The target is the autoproteolytic subunit of bacterial translesion error-prone DNA polymerase V.

Target sequence: MTDKPESDDFPPLMASSVMAGFPSPAEQYIDTKLDLNRLLAPHAAATFFVRASGDSMTGVGIHSGDILVVDRSLEAVDGSIVIAAVDNDFTVKRLRKTPRRICLESANPEFADIELSSESELRLFGVVTAVIHRFVRLK

Starting nanobody, numbered sequentially along the chain: QLQLVESGGGLVQAGGSMRLSCAASGSIRSDLMGWHRQAPGKQRELVAAIQGGSTYYDDSVKGRFTISRDNTKNTVYLQMNSLKVEDTAVYYCARYRLRDGWLRSYWGQGTQVTVSS

Modelled complex:
């Protein structure tokens, strides 16, 4: 088995979703070959994967055992989920950036929002672009 | 659980080189690992990070510092070249995990780097 898989070795990405209650003819829906590295890490040298634990973040779609895809090359915009510095530690926040206000909204309701006086106070580890949630652990 | 032990610090002349090591007590193969530093009176700052073949460097150290790892020894390295007085700090190795919304950095005890002019 080679260590350098070509695109033909990648699993297919289906062209359309499966409708509830109806089987799909899988061959007619193959649109492209799926390379998960290209899909999830288009800026590979700037991308990190971070394992999550605990259940306090389920309200924003992050569950224990999930893997967060974090891109350090992206500029965070209003609504971005970010990992940001708070008191010499890093935490998951939602960035709110409007003309009147810049703040880090807590994704955990037990924590207050953090108001910033300027964008220069924002210290990011990176932007969370995806969450990989697995229902079955394959090992 | 995981123990991280930094070594390799000391006194070095400006323009010199030094390599820091971070020995882990267990496997770090898939972990996001990093180096932070804290100068007197300043906040701890991320210097470099590595996961697999992906690396990050703070702008202040790009081109001078290189992070690397040896998975067979469970060790992360920071090669520091062209050292400046402003690089003087305690350097901490870290492993990152997100725990209940926090990127929990498990720190070693740190190793002092002092760059003399």
């Amino acid at each position: 088995m080679t260590d350098k898989p070509e695109s033909d070795d990648f699993p297919p990405l289906m062209a359309s979703s499966v409708m509830a209650g109806f089987p799909s003819p899988a061959e007619q829906y193959i649109d492209t070959k799926l390379d998960l590295n290209r899909l999830l890490a288009p800026h590979a040298a700037a991308t990190f994967f971070v394992r999550a634990s605990g259940d306090s973040m389920t309200g924003v779609g992050i569950h224990s055992g999930d893997i967060l895809v974090v891109d350090r090359s992206l500029e965070a915009v209003d609504g971005s989920i970010v990992i940001a510095a708070v008191d010499n530690d890093f935490t998951v926040k939602r960035l709110r950036k409007t003309p009147r206000r810049i703040c880090l909204e807590s994704a955990n309701p037990e924590f207050a929002d953090i108001e910033l006086s300027s964008e220069s106070e924002l210290r990011l580890f990176g932007v969370v672009t995806a969450v990989i949630h697995r229902f079955v652990r394959l090992k | 659980q995981l123990q991280l032990v930094e070594s390799g610090g000391g006194l070095v002349q400006a323009g010199g080189s030094m390599r820091l090591s971070c020995a882990a007590s267990g496997s770090i193969r898939s972990d996001l690992m990093g180096w932070h530093r804290q100068a007197p009176g300043k906040q701890r700052e991320l210097v470099a990070a590595i996961q697999g073949g992906s690396t990050y460097y703070d702008d202040s150290v790009k081109g001078r510092f290189t992070i690397s790892r040896d998975n067979t020894k469970n060790t992360v390295y920071l090669q520091m070249n062209s050292l400046k007085v402003e690089d003087t700090a305690v350097y901490y190795c870290a492993r990152y995990r997100l725990r209940d919304g926090w990127l929990r950095s498990y720190w070693g005890q740190g190793t002092q780097v002092t760059v003399s002019s």

All structures and outcomes here are computed predictions, untested by experiment.

## Candidate 1: positions 98 and 100

The binder's CDR3 took two changes, L to T at position 98 and D to L at position 100. L98 had packed against target A52, L68 and V92 and paired backbones with R51 and S53, while D100 hydrogen-bonded to target S53, D55 and S56. Relative to the starting design, the first reference, this candidate was predicted to bind far worse. No reliable pose emerged. Lost packing or lost hydrogen bonds could have been responsible.

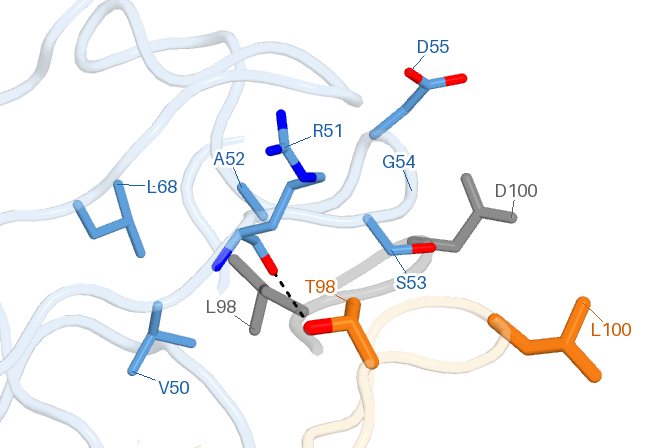
L to T at position 98 and D to L at position 100, with old side chains gray, new ones orange, and target residues including A52, S53 and L68 blue. The close-ups each come from a single predicted structure, whose polar contacts are dashed; the description keeps to bonds found in a majority of the models.

## Candidate 2: position 101

The change was G to R at position 101 in CDR3, where the backbone had hydrogen-bonded to target T91 and V92. The variant looked like a worse binder than the reference in the prediction. It could not be placed confidently, perhaps because this close backbone approach needs glycine's small size or flexibility.

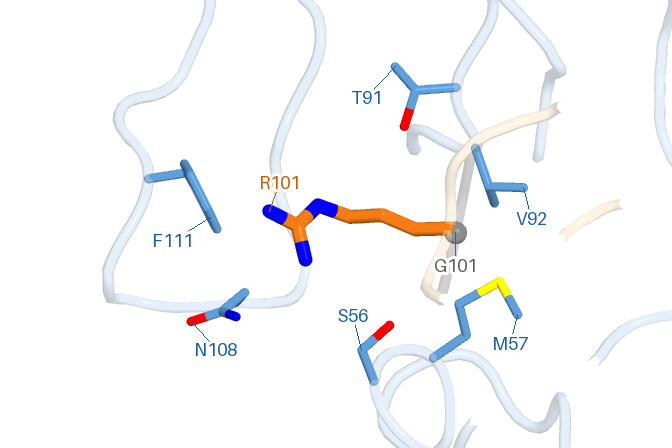
G to R at position 101, near target S56, T91 and V92.

## Candidate 3: position 56

In CDR2, Y to W at position 56 replaced a residue that lay against target F48 and R72 and hydrogen-bonded to R72. Predicted binding suffered. The pose was uncertain, but tryptophan lacks the hydroxyl and may have been too broad for the space.

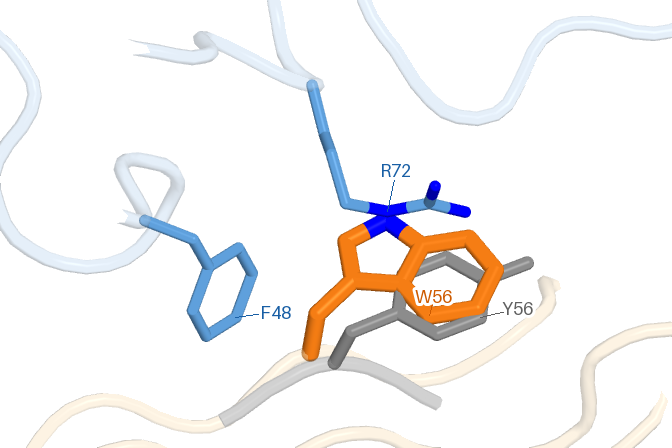
Y to W at position 56, beside target F48 and R72.

## Candidate 4: position 102

W to Q at position 102 removed a CDR3 ring that rested on target V86, D89, F90 and T91. Following this change, the nanobody was predicted to bind more weakly. It had no dependable pose, and glutamine probably could not replace that wide, largely nonpolar face.

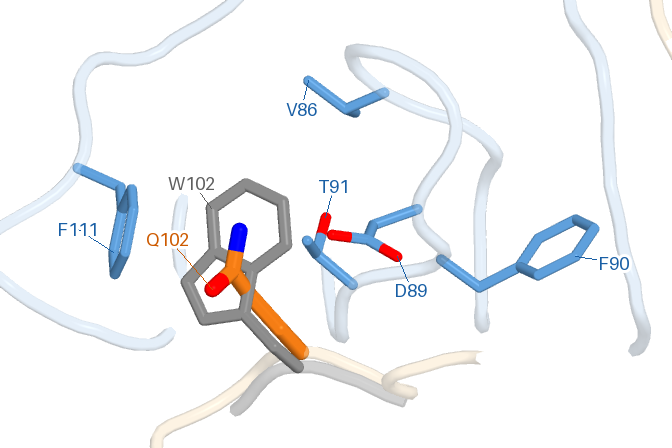
W to Q at position 102, with target V86, D89, F90 and T91.

## Candidate 5: position 52

G to L at position 52 altered a CDR2 residue with no lasting target contact. Relative to the reference, this candidate was predicted to bind better, and it became the new reference. Leucine made no lasting contact either, so any benefit was presumably indirect, perhaps from a less flexible loop.

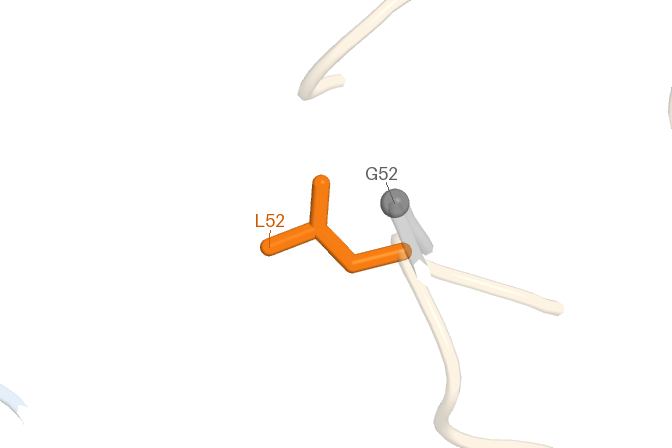
G to L at position 52, with no target residue close enough to draw.

## Candidate 6: position 30

Next came S to F at position 30, a CDR1 site that did not consistently reach the target. The modelled variant looked like neither a better nor a worse binder than the reference, and it was dropped. Phenylalanine also found no steady partner, which probably explains the indifference.

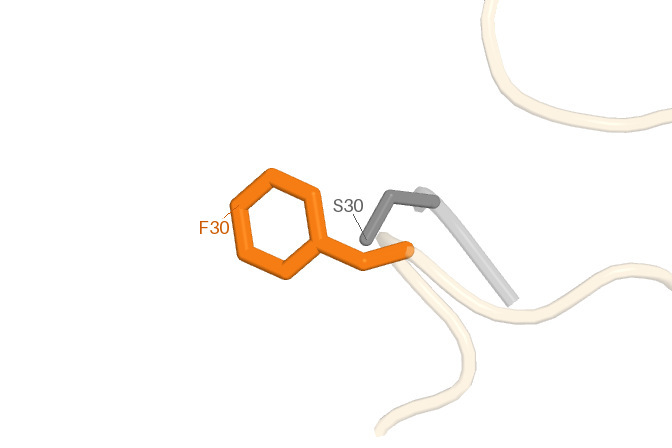
S to F at position 30, with no target residue in drawing range.

## Candidate 7: position 97

R to D at position 97 reversed the charge of a CDR3 residue that only grazed target V50 and R51. Predicted binding improved, and the change was kept. D97 formed a salt bridge with target R51, suggesting that attraction had replaced repulsion between two arginines. Binder L98 also gained packing on target M57, while binder A49 and W102 lost theirs on target F48 and F90, respectively.

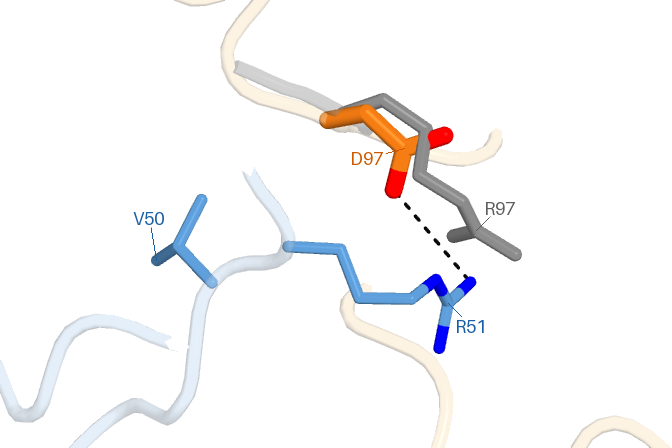
R to D at position 97, beside target V50 and R51.

## Candidate 8: positions 29 and 100

This candidate combined R to I at position 29 in CDR1 with D to E at position 100 in CDR3. R29 had no regular target contact, while D100 hydrogen-bonded through its backbone to target S53 and S56. Following these changes, the nanobody was expected to bind more strongly, and both were carried forward.

I29 stayed unengaged. E100 kept the backbone bonds, packed against target G54, and added hydrogen bonds to the D55 and S56 backbones and the S56 side chain. Glutamate's longer reach is a plausible cause, although neither change was tested alone.

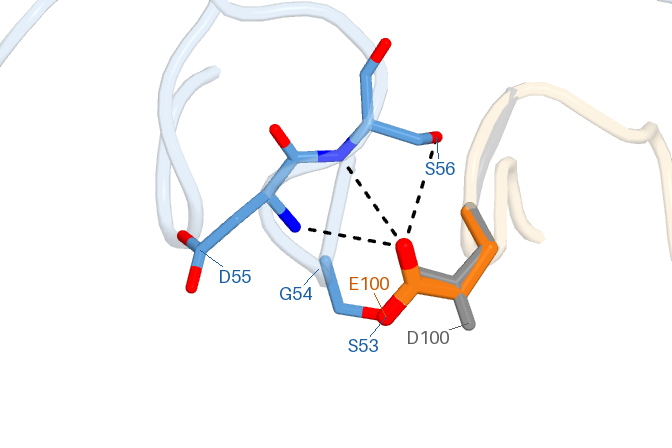
D to E at position 100, with target S53, G54, D55 and S56.

## Candidate 9: position 99

R to K at position 99 swapped a CDR3 residue that just brushed target S53. Relative to the reference, computed binding was about the same, so arginine stayed. Lysine touched S53 just as lightly, and one long, positive side chain apparently served as well as the other.

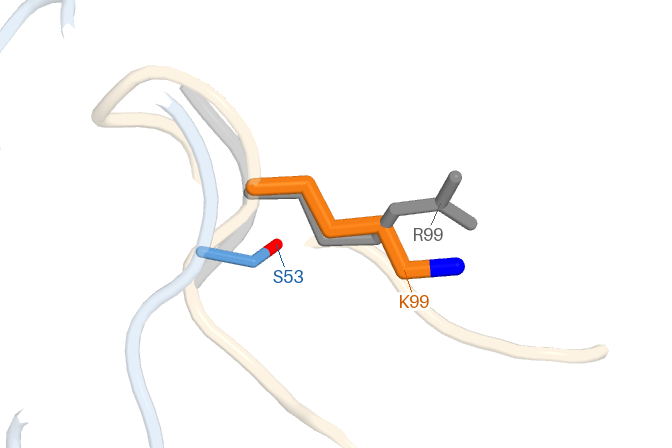
R to K at position 99, near target S53.

## Candidate 10: position 54

S to L at position 54 replaced a CDR2 serine that hydrogen-bonded to the backbones of target A44 and T47 and nestled against A45 and F48. In the prediction, the variant looked like a far worse binder than the reference. No trustworthy pose was found. Leucine has no hydroxyl for those bonds and probably crowded the site too.

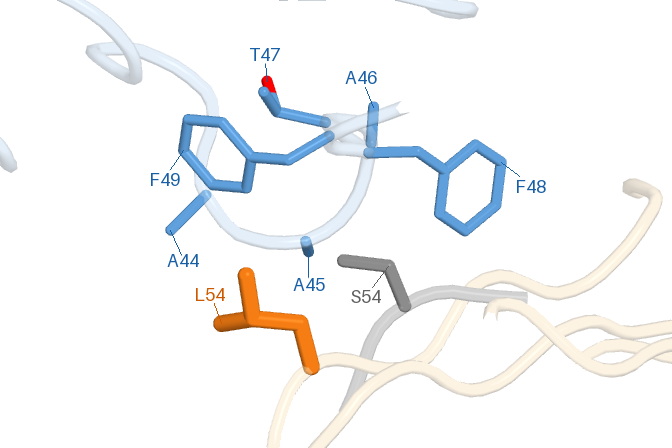
S to L at position 54, with target A44 through F49.

## Candidate 11: position 98

L to D at position 98 changed the CDR3 leucine that sat among target V50, A52, L68 and V92 and paired backbones with R51 and S53. Computed binding suffered badly. The complex could not be modelled with confidence, but burying a charge among those nonpolar residues would likely be costly.

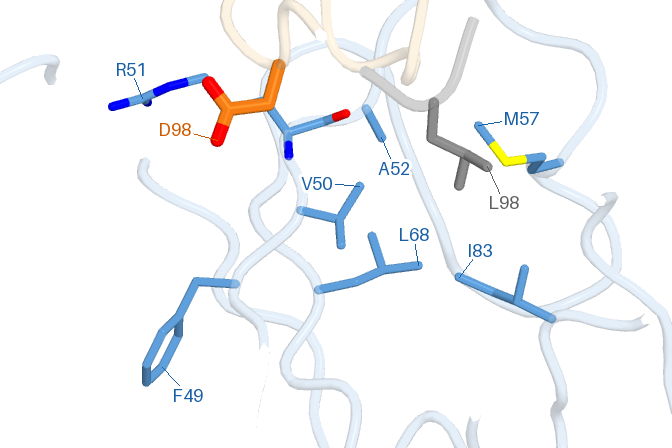
L to D at position 98, laid onto the reference's pose near target V50, A52 and L68.

## Candidate 12: positions 50 and 102

I to G at position 50 in CDR2 came with W to H at position 102 in CDR3. I50 had skimmed target F48, and W102 had covered target V86, D89 and T91. Following these changes, the nanobody was predicted to bind much more weakly.

G50 still skimmed F48. H102 hydrogen-bonded to D89 and packed against D89 and T91, but no longer V86. Binder G101 lost its bond to T91, and binder D97 gained packing on target R51. The smaller ring, a nanobody fold loosened by glycine, or both may have been at fault.

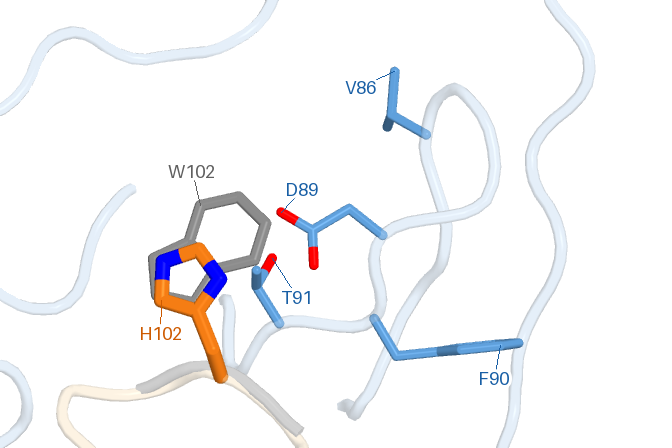
W to H at position 102, with target V86, D89, F90 and T91.

## Candidate 13: position 101

G to L at position 101 enlarged the CDR3 residue whose backbone bonded to target T91 and V92. Relative to the reference, this candidate was expected to bind far worse.

Leucine kept both bonds and reached target S56, A107, N108 and F111. Binder L32 and W102 gained packing on target F125 and F90, respectively, while binder Q43 lost packing on target N88 and binder E100 lost its backbone bond to S56. These contacts do not readily explain so large a drop. As with arginine, a side chain here may have strained the loop.

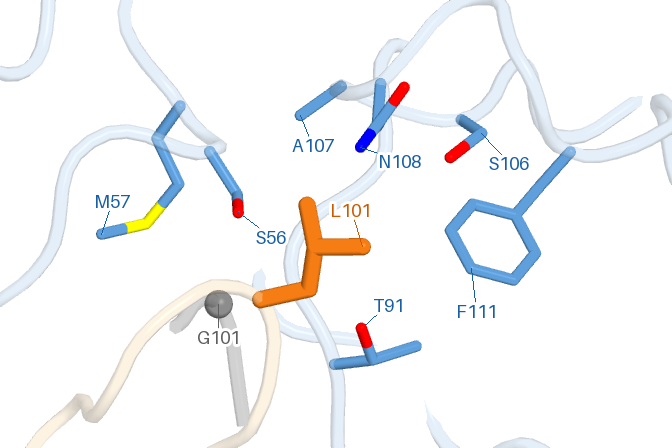
G to L at position 101, among target S56, A107, N108 and F111.

## Candidate 14: position 54

S to G at position 54 removed the CDR2 side chain that bonded to target A44 and T47 and lay against A45 and F48. The modelled variant looked like a worse binder than the reference. Glycine made only glancing contact with A44, A45 and F48. With both larger and smaller replacements faring worse, serine's hydroxyl probably mattered as well as its size.

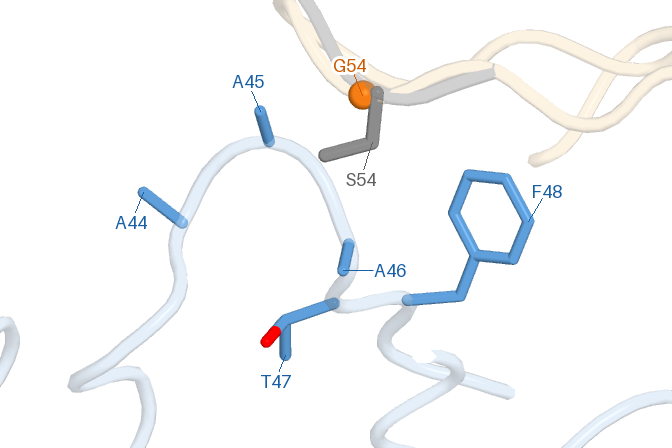
S to G at position 54, with target A44 through F48.

## Candidate 15: position 99

R to Y at position 99 put a ring in CDR3 where arginine had scarcely met target S53. Expected binding suffered. Tyrosine's contact was equally faint, so the contacts offer no explanation. Since lysine was tolerated, the loop may prefer a flexible or positive residue here.

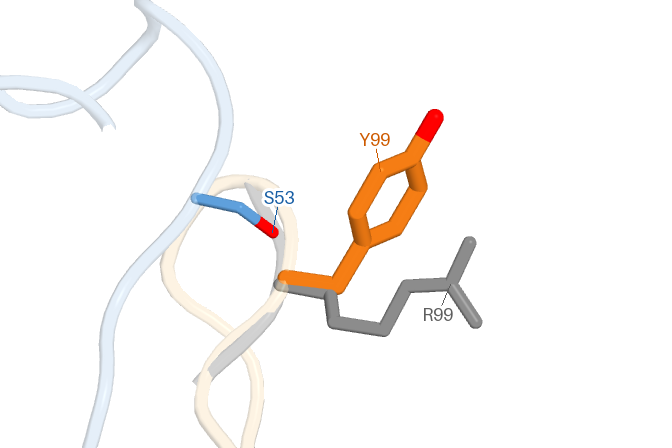
R to Y at position 99, near target S53.

## Candidate 16: position 103

L to V at position 103 shortened a CDR3 residue that packed against target F90 and F125 and paired backbones with F90. Following this change, the nanobody was predicted to bind more weakly. Valine held on to F90 but lost F125, as did the binder's framework residue L46. Binder S54 also lost its bond to target A44, while binder L98 gained one to target S53. Valine was probably too short to complete the hydrophobic cluster.

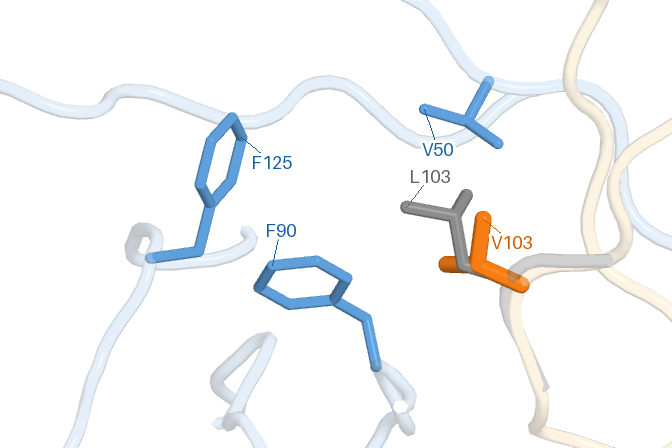
L to V at position 103, with target V50, F90 and F125.

## What the predictions favor

Candidate 8 was the best overall, carrying R to I at position 29, G to L at position 52, R to D at position 97 and D to E at position 100. It was predicted to bind far better than the start, with moderate confidence in its interface.

Final sequence: QLQLVESGGGLVQAGGSMRLSCAASGSIISDLMGWHRQAPGKQRELVAAIQLGSTYYDDSVKGRFTISRDNTKNTVYLQMNSLKVEDTAVYYCARYDLREGWLRSYWGQGTQVTVSS

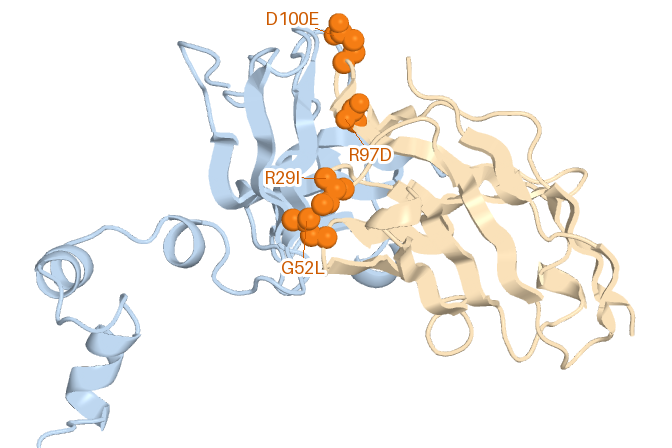
The final complex, with the target pale blue, the binder pale orange and the changed side chains as orange spheres.

The predictions favor a CDR3 that pairs its backbone with the target's strands and covers their nonpolar side chains. On the binder, that means leucine at 98 and 103, glycine at 101 and tryptophan at 102. Acidic residues appear to suit the polar edge. Aspartate at 97 complements target R51, although that salt bridge was not among the final model's main contacts, and glutamate at 100, tested only in a pair, reaches the target's G54 to S56 loop. In CDR2, serine at 54 and tyrosine at 56 are preferred against target F48, while leucine at 52 seems to help indirectly.

The predictions argue against aspartate at binder position 98, bulk at 101, smaller side chains at 102 or 103, loss of the hydroxyl at 54, tryptophan at 56 and tyrosine at 99.